# Fitting a helical minibinder to a KaiC-like protein

The starting design is an 85-residue minibinder with three helices. The first two lie against the target, a KaiC-like domain-containing protein from Candidatus Micrarchaeota, whose sequence here may be a single domain.

Target sequence: MAEVEELYNILKEKLMKSELEETISITTTVDLPKLDLALFKILIQDNGMSGIITCINRPHTYYAKLLSTNGINADDVYYVDACSPILHTPSESFFLDTDKPEKNVWFVRDISDLSFLQIELYEVAKRLVNTSKGKRGFLLLEGLASLGLYNDPTSLGKFLHDLSIRARSFHVYMIILMEKDDALGNLIRTICDNNYQI

Starting binder sequence: SEEANRKINELLEVLAGLLRFLKESFWDGKITKEQYMSIMEKFAVLAKKQERVRQADPIDIDKIDKIIAQLRELIKELENAIANN

Predicted starting complex, target first:
Amino acid sequence: MAEVEELYNILKEKLMKSELEETISITTTVDLPKLDLALFKILIQDNGMSGIITCINRPHTYYAKLLSTNGINADDVYYVDACSPILHTPSESFFLDTDKPEKNVWFVRDISDLSFLQIELYEVAKRLVNTSKGKRGFLLLEGLASLGLYNDPTSLGKFLHDLSIRARSFHVYMIILMEKDDALGNLIRTICDNNYQI
Amino acid sequence: SEEANRKINELLEVLAGLLRFLKESFWDGKITKEQYMSIMEKFAVLAKKQERVRQADPIDIDKIDKIIAQLRELIKELENAIANN
Repeated sequence: MAEVEELYNILKEKLMKSELEETISITTTVDLPKLDLALFKILIQDNGMSGIITCINRPHTYYAKLLSTNGINADDVYYVDACSPILHTPSESFFLDTDKPEKNVWFVRDISDLSFLQIELYEVAKRLVNTSKGKRGFLLLEGLASLGLYNDPTSLGKFLHDLSIRARSFHVYMIILMEKDDALGNLIRTICDNNYQI
Repeated sequence: SEEANRKINELLEVLAGLLRFLKESFWDGKITKEQYMSIMEKFAVLAKKQERVRQADPIDIDKIDKIIAQLRELIKELENAIANN
């Protein structure tokens, strides 16, 4: 199993070597906490980037704790959290429960309709760009397999393609985390400028 | 095209702005839960409709304009709900 320092050194040598690298995929069998931390060290610590974390399998509190326990400044990290509403507030109707915003946290309650996720990601990306004064941000997308449980592959593929177009227009470095045999692997490899195996 | 991209950006701005306005109005106690749910249901229909329109090739700008107009009417509905409480 690769340690965080080893992953950091590998990724530091590969990522963002060209300003034309705008969208990437990372396919990995490594424990996600270690990969996440290595990425955050590069993006936030080394490069001072602001960012958006799309929380599908893990709530925003997981990422916030990972950053805080490792001394990484999270003031400019924004969370679009579709995980916490399912865990905290079961409801017979997804319209009955409205989560009040937390600092830098935007909740999404219905990922079976990708339009809400899309709208919230657009809003947070716009906010990030307006406050970053031209500095490049990042967008981390995890939980693709889980999104596939609620959405057919065609709809999810169109969502990913549209998101990549929006991210490029905002000059946001988009990172898609993938499993080795993801059903959308060919589409994602077409969307991305580079595709990394770790 | 550049015109289609500008219209899509306008649409997304209106969508994001209305969603925030609706949520904040409820959180601030300016509308009831019943009013919130009614407007949110209408918003969800438009959000799904616009997703399909934006995925078309070529983009039909008239359909985008129609959805923007419907969103602006929903904004007026929210404003009326606020005024009536």

On binder helix 1, Leu12 and Leu15 rest against target Tyr122 and Ile119, while Glu13 and Lys23 form salt bridges with target Lys126 and Glu120. On binder helix 2, Met40, Phe43 and Ala44 gather around target Phe116.

All structures and effects on binding described here are computed, not measured. Every mutation is in the binder, and target residues are labelled as such.

## Threonine in place of Lys48

Would one expect this mutant to bind less well than the starting design?

Prediction: Yes, far weaker binding is expected. Lys48, on helix 2, only grazes target Asp113 and Ser115, yet with threonine the binder cannot be placed reliably. A long, positive side chain may matter near that aspartate.

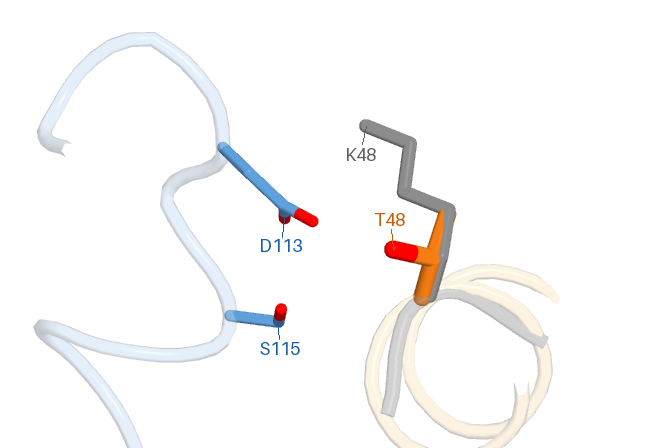
Threonine (orange) in place of Lys48 (gray), overlaid on the earlier pose, with target Asp113 and Ser115 (blue). Throughout, dashed lines are the polar contacts of just the one model drawn; some don't hold up in repeat predictions, and the text doesn't count them.

## Aspartate in place of Ser1, lysine in place of Met37, arginine in place of Gln50

Do these mutations tend to improve binding or spoil it?

Prediction: They tend to spoil it badly, leaving no dependable pose. Beforehand, Ser1 has no steady contact, Met37 rests on target Leu96, and Gln50 brushes target Ser115 and Gln118. No single mutation can be blamed.

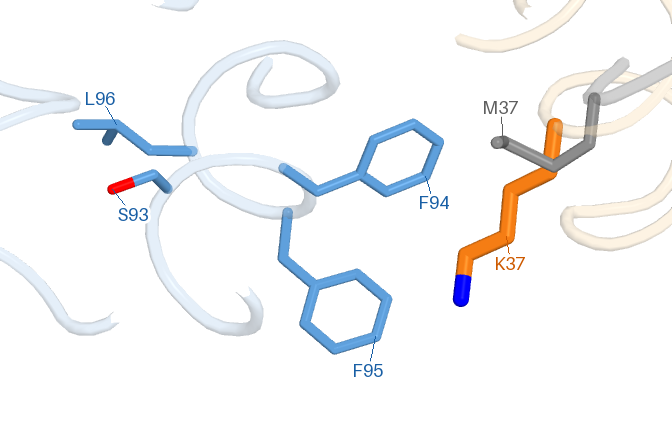
Lysine in place of Met37, with target Phe94, Phe95 and Leu96.

## Aspartate in place of Phe21, arginine in place of Gln50

Would this mutant bind more weakly or more strongly than the starting design?

Prediction: Much more weakly, most likely, and its placement is uncertain. Phe21 has no lasting target contact, so a charge there might disturb the binder's own packing, though the arginine's effect cannot be separated out.

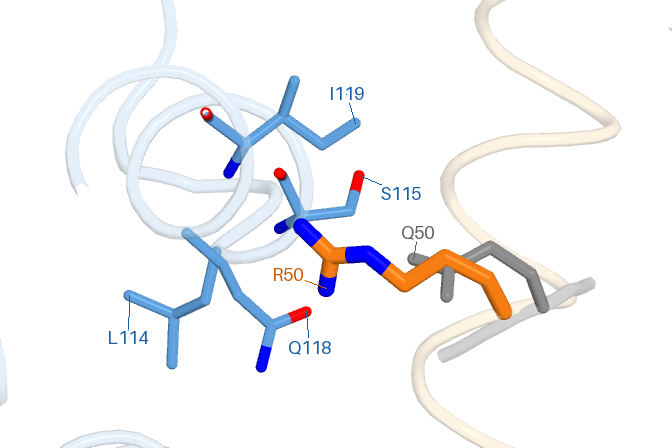
Arginine in place of Gln50, overlaid on the earlier pose, with target Ser115, Gln118 and Ile119.

## Phenylalanine in place of Ala47

Should we anticipate weaker binding from this mutant?

Prediction: Yes, much weaker, with no reliable pose. Ala47, on helix 2, lightly touches target Ser115 and Ile119, where there is probably too little room for an aromatic ring.

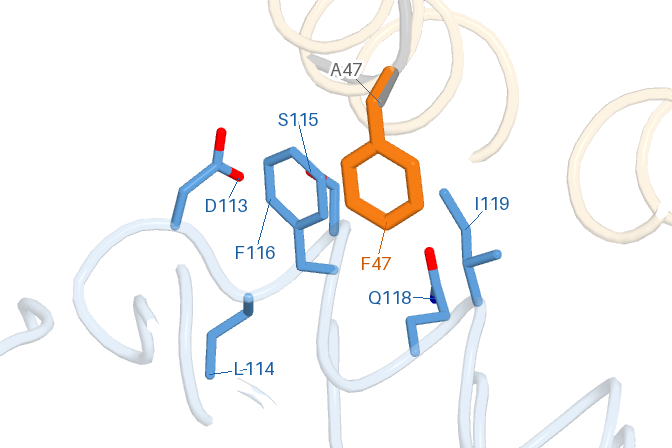
Phenylalanine in place of Ala47, overlaid on the earlier pose, with target Ser115, Phe116 and Ile119.

## Leucine in place of Glu41

Is this mutation likely to help binding or harm it?

Prediction: It is likely to harm it greatly. The mutant has no trustworthy pose, although Glu41 makes no steady target contact. The contacts do not explain this result.

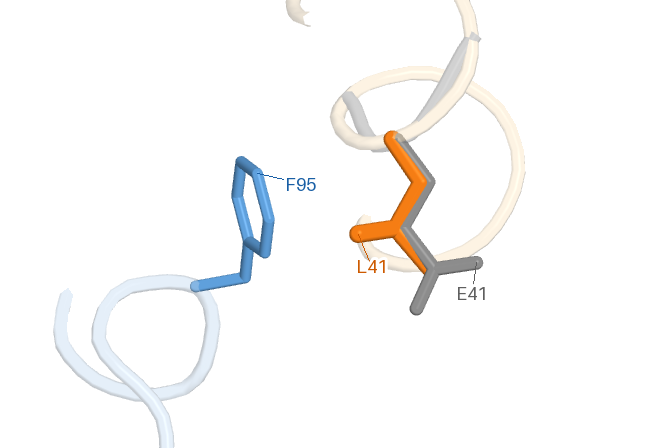
Leucine in place of Glu41, overlaid on the earlier pose, with target Phe95.

## Arginine in place of Lys23, glutamate in place of Arg54

Would this pair weaken binding or strengthen it?

Prediction: Weaken it, most likely, so the starting design stays. Arg23 keeps the salt bridge to target Glu120 and adds one to target Asp97. Position 54, however, loses its hydrogen bond to target Gln118 and trades a salt bridge with target Asp162 for a like charge beside it. That repulsion may outweigh the gains.

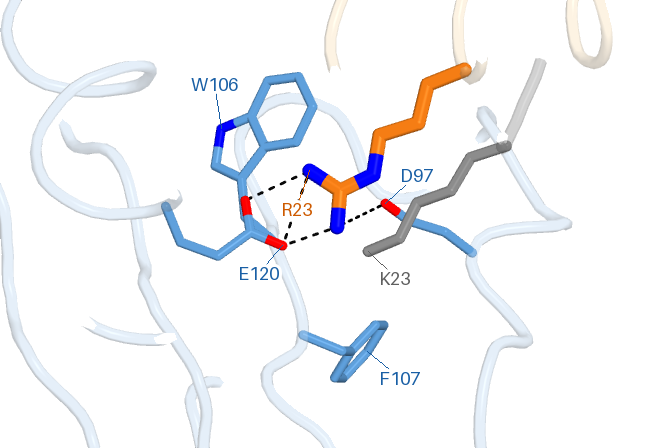
Arginine in place of Lys23, with target Asp97, Trp106 and Glu120.

## Lysine in place of Met37, alanine in place of Leu71

Would one expect this mutant to bind less well than the starting design?

Prediction: No, better binding is expected, and both mutations are carried forward. Position 37 gives up its contact with target Leu96, and position 71, on helix 3, has no steady contact either way. Elsewhere, binder Asn5 and Gln50 gain hydrogen bonds to target Arg166 and Gln118, suggesting an indirect benefit.

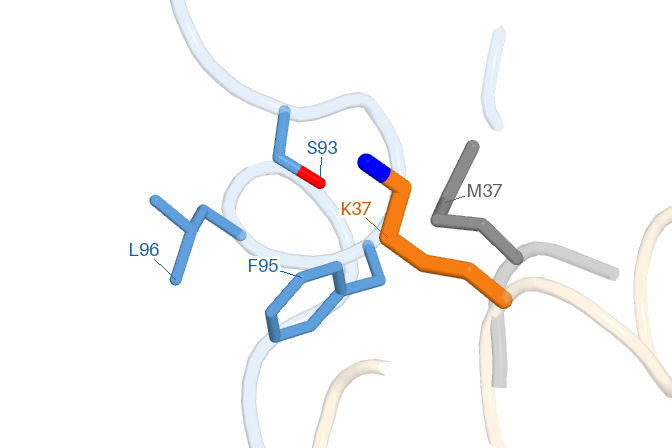
Lysine in place of Met37, with target Ser93, Phe95 and Leu96.

## Asparagine in place of Lys23, valine in place of Lys33

Do these mutations tend to improve on the best design so far, or spoil it?

Prediction: They tend to spoil binding severely, and no convincing pose emerges. Lys23 pairs with target Glu120, and Lys33 lies against target Phe95. Shorter, uncharged side chains probably cannot maintain those contacts.

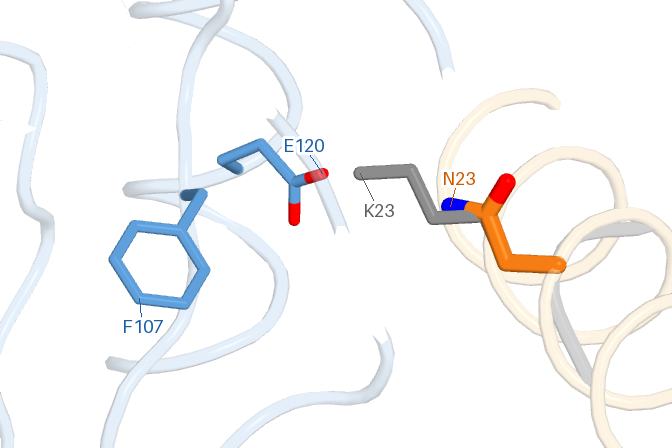
Asparagine in place of Lys23, overlaid on the earlier pose, with target Phe107 and Glu120.

## Asparagine in place of Arg54, threonine in place of Ile75

Would this mutant bind more weakly or more strongly than the best design so far?

Prediction: More strongly, most likely, and both mutations are kept. Arg54 pairs with target Asp162 but also sits near the positive target Arg166, whereas Asn54 merely brushes target Gln118. A neutral residue may suit these mixed charges. Binder Leu12 gains contact with target Gln118, and Thr75, though off the interface, could also contribute.

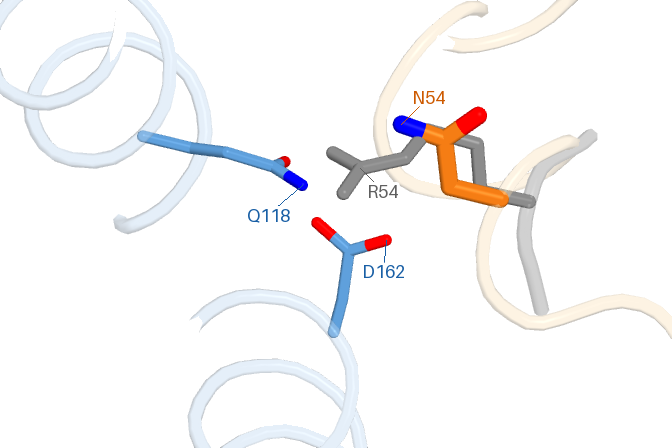
Asparagine in place of Arg54, with target Gln118 and Asp162.

## Aspartate in place of Glu13, isoleucine in place of Leu15

Should we anticipate a loss of binding here?

Prediction: No, comparable binding is anticipated, and neither mutation is kept. Asp13 retains the salt bridge to target Lys126, and Ile15 still meets target Ile119. A new hydrogen bond to target Tyr122 may offset contacts lost elsewhere.

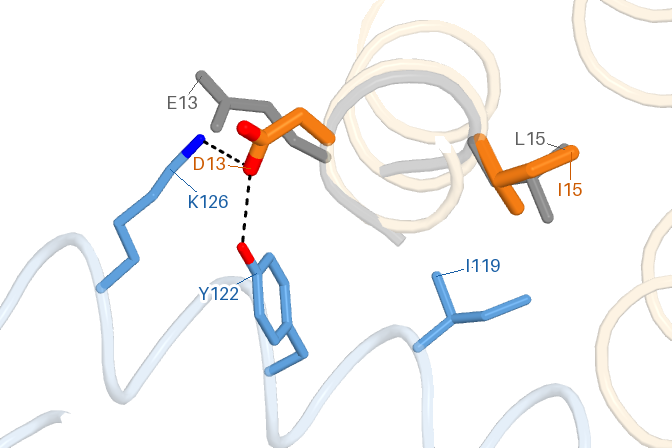
Aspartate in place of Glu13 and isoleucine in place of Leu15, with target Ile119, Tyr122 and Lys126.

## Arginine in place of Gln50

Does this mutation alone tend to improve binding or spoil it?

Prediction: It tends to improve it, and it is kept. Gln50 hydrogen-bonds to target Gln118. Arginine preserves that bond, adds one to target Ser115 and lies against target Ile119, plausibly thanks to its reach and multiple donors. The pose shifts, bringing binder Leu12 against target Ile119 and Arg166, while binder Asn5 loses its bonds to the latter. The earlier mutants containing Arg50 probably suffered from their other mutations or their different background.

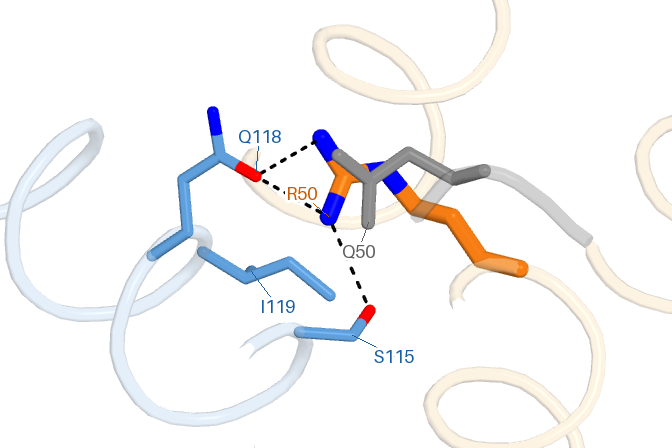
Arginine in place of Gln50, with target Ser115, Gln118 and Ile119.

## Serine in place of Asp60, lysine in place of Ala69

Would binding be weaker or stronger than in the best design so far?

Prediction: Weaker, most likely. Neither loop position 60 nor helix 3 position 69 engages the target before or after, so the contacts offer no explanation.

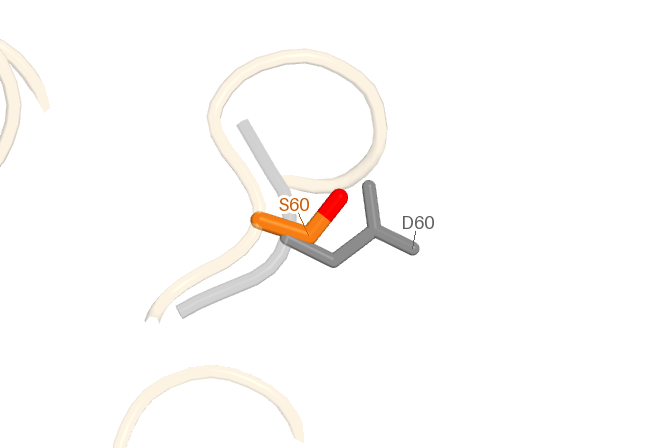
Serine in place of Asp60, with no target residue near enough to draw.

## Glutamate in place of Lys66

Would one expect this charge reversal to weaken binding?

Prediction: No, similar binding is expected, and Lys66 stays. Neither side chain makes steady target contact from helix 3, which may be why the charge matters little.

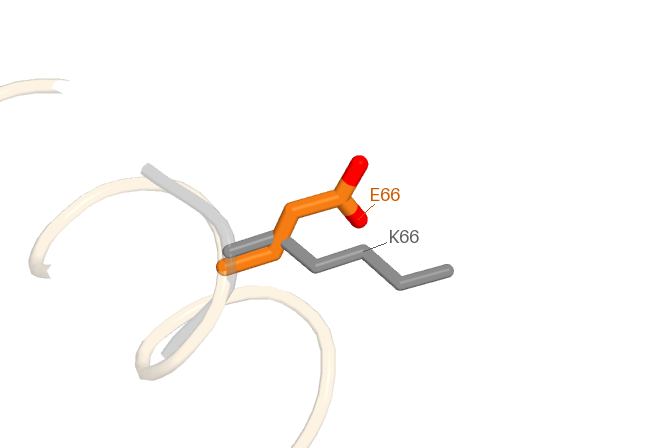
Glutamate in place of Lys66, with no target residue near enough to draw.

## Glycine in place of Glu51, lysine in place of Ala69

Is this pair likely to help binding or harm it?

Prediction: It seems to do neither, and is not kept. Glycine removes a negative charge near target Asp113 and just grazes target Ser115, while Lys69 stays off the interface. Any relief from repulsion might be cancelled by the lysine or by glycine's tendency to loosen helices.

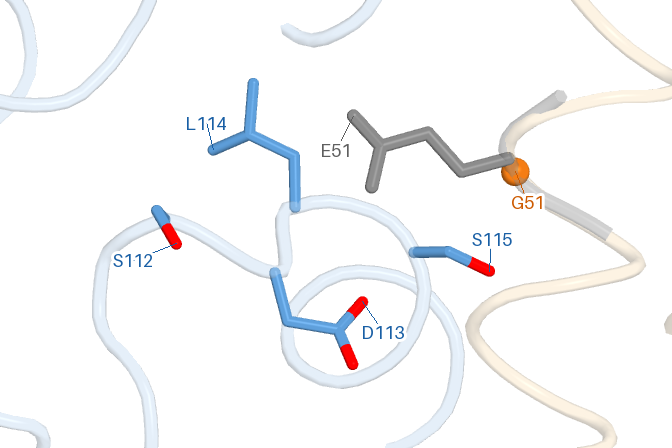
Glycine in place of Glu51, with target Asp113 and Ser115.

## Arginine in place of Ser38, isoleucine in place of Asn54

Would this mutant hold the target more weakly or more strongly?

Prediction: Far more weakly, most likely. Neither position has steady target contact in the best design so far or in the mutant. Binder Leu19 loses its contact with target Trp106, but that hardly explains so large a drop.

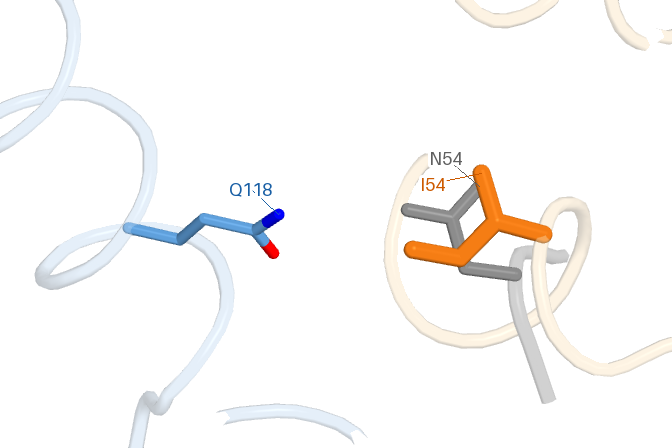
Isoleucine in place of Asn54, with target Gln118.

## Histidine in place of Phe26, arginine in place of Ser38, glycine in place of Glu51

Would one anticipate poorer binding than in the best design so far?

Prediction: No, better binding is anticipated, and all three mutations are kept. Phe26 simply rests on target Thr98. Histidine's polar ring retains that contact, reaches target Pro101 and hydrogen-bonds to the backbone of target Asp97 and Thr98. Gly51 removes the like charge near target Asp113, while Arg38 has no steady partner. Elsewhere, binder Lys48 gains a salt bridge to target Asp110. The histidine is a plausible contributor, but no mutant isolates it.

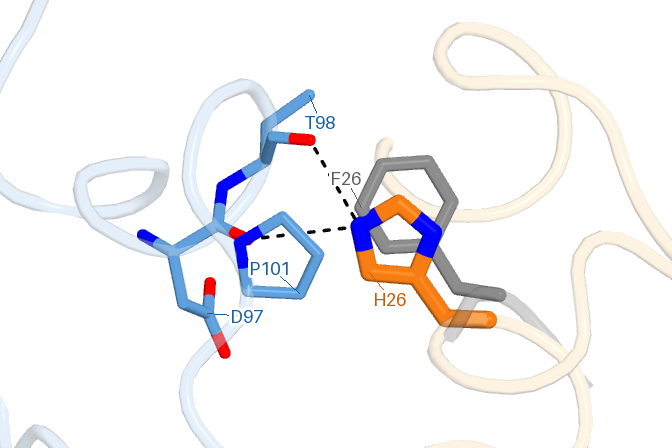
Histidine in place of Phe26, with target Asp97, Thr98 and Pro101.

## Asparagine in place of Ala16, glycine in place of Ala44

Do these mutations tend to improve binding or spoil it?

Prediction: They tend to spoil it greatly, leaving the pose unresolved. Ala16 sits against target Tyr122, and Ala44 against target Phe116. Asparagine may crowd the first ring, while glycine removes the methyl group facing the second. Either could be responsible.

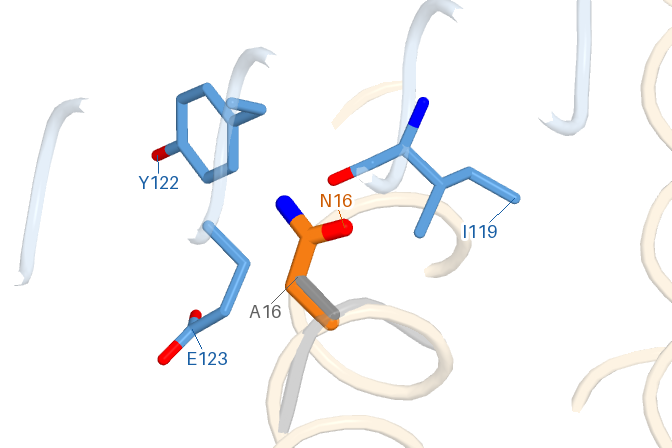
Asparagine in place of Ala16, overlaid on the earlier pose, with target Ile119, Tyr122 and Glu123.

## What this target wants from a binder

The best design overall carries His26, Lys37, Arg38, Arg50, Gly51, Asn54, Ala71 and Thr75. It is predicted to bind far better than the starting design, with a confidently modelled interface.

Final binder sequence: SEEANRKINELLEVLAGLLRFLKESHWDGKITKEQYKRIMEKFAVLAKKRGRVNQADPIDIDKIDKIIAQARELTKELENAIANN

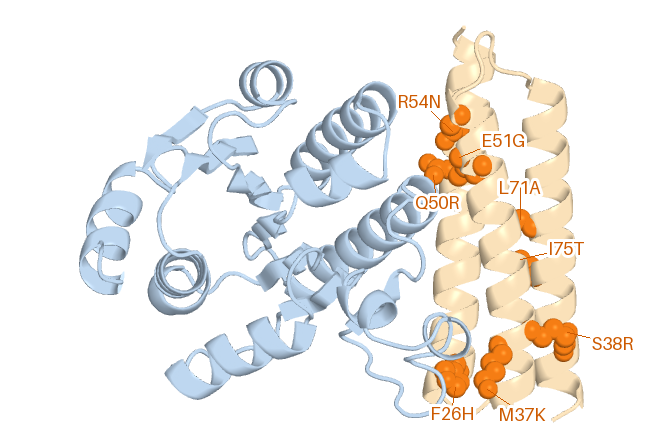
The final complex, with the target pale blue, the binder pale orange and the side chains that differ from the start as orange spheres.

The predictions favor a nonpolar center. Binder Leu12, Leu15, Met40 and Phe43 cover target Phe116, Ile119 and Tyr122, with alanines at binder positions 16, 44 and 47 fitting closely alongside. Binder Leu19 and Trp27 meet target Trp106.

Around this center, they favor complementary charges and hydrogen bonds. Binder Lys23, Lys33 and Lys48 pair with target Asp97, Asp99 and Asp110, and an acidic residue at binder position 13 pairs with target Lys126. Binder Arg50, bonding to target Ser115 and Gln118, is the only gain traced to a single mutation. A hydrogen-bonding ring at binder position 26 and a neutral polar residue at 54 are favored only as parts of combinations.

The predictions argue against bulk at binder position 47, threonine at 48 and leucine at 41. More tentatively, they discourage shortening Lys23 and Lys33, replacing Ala16 and Ala44, or placing a negative charge beside target Asp162.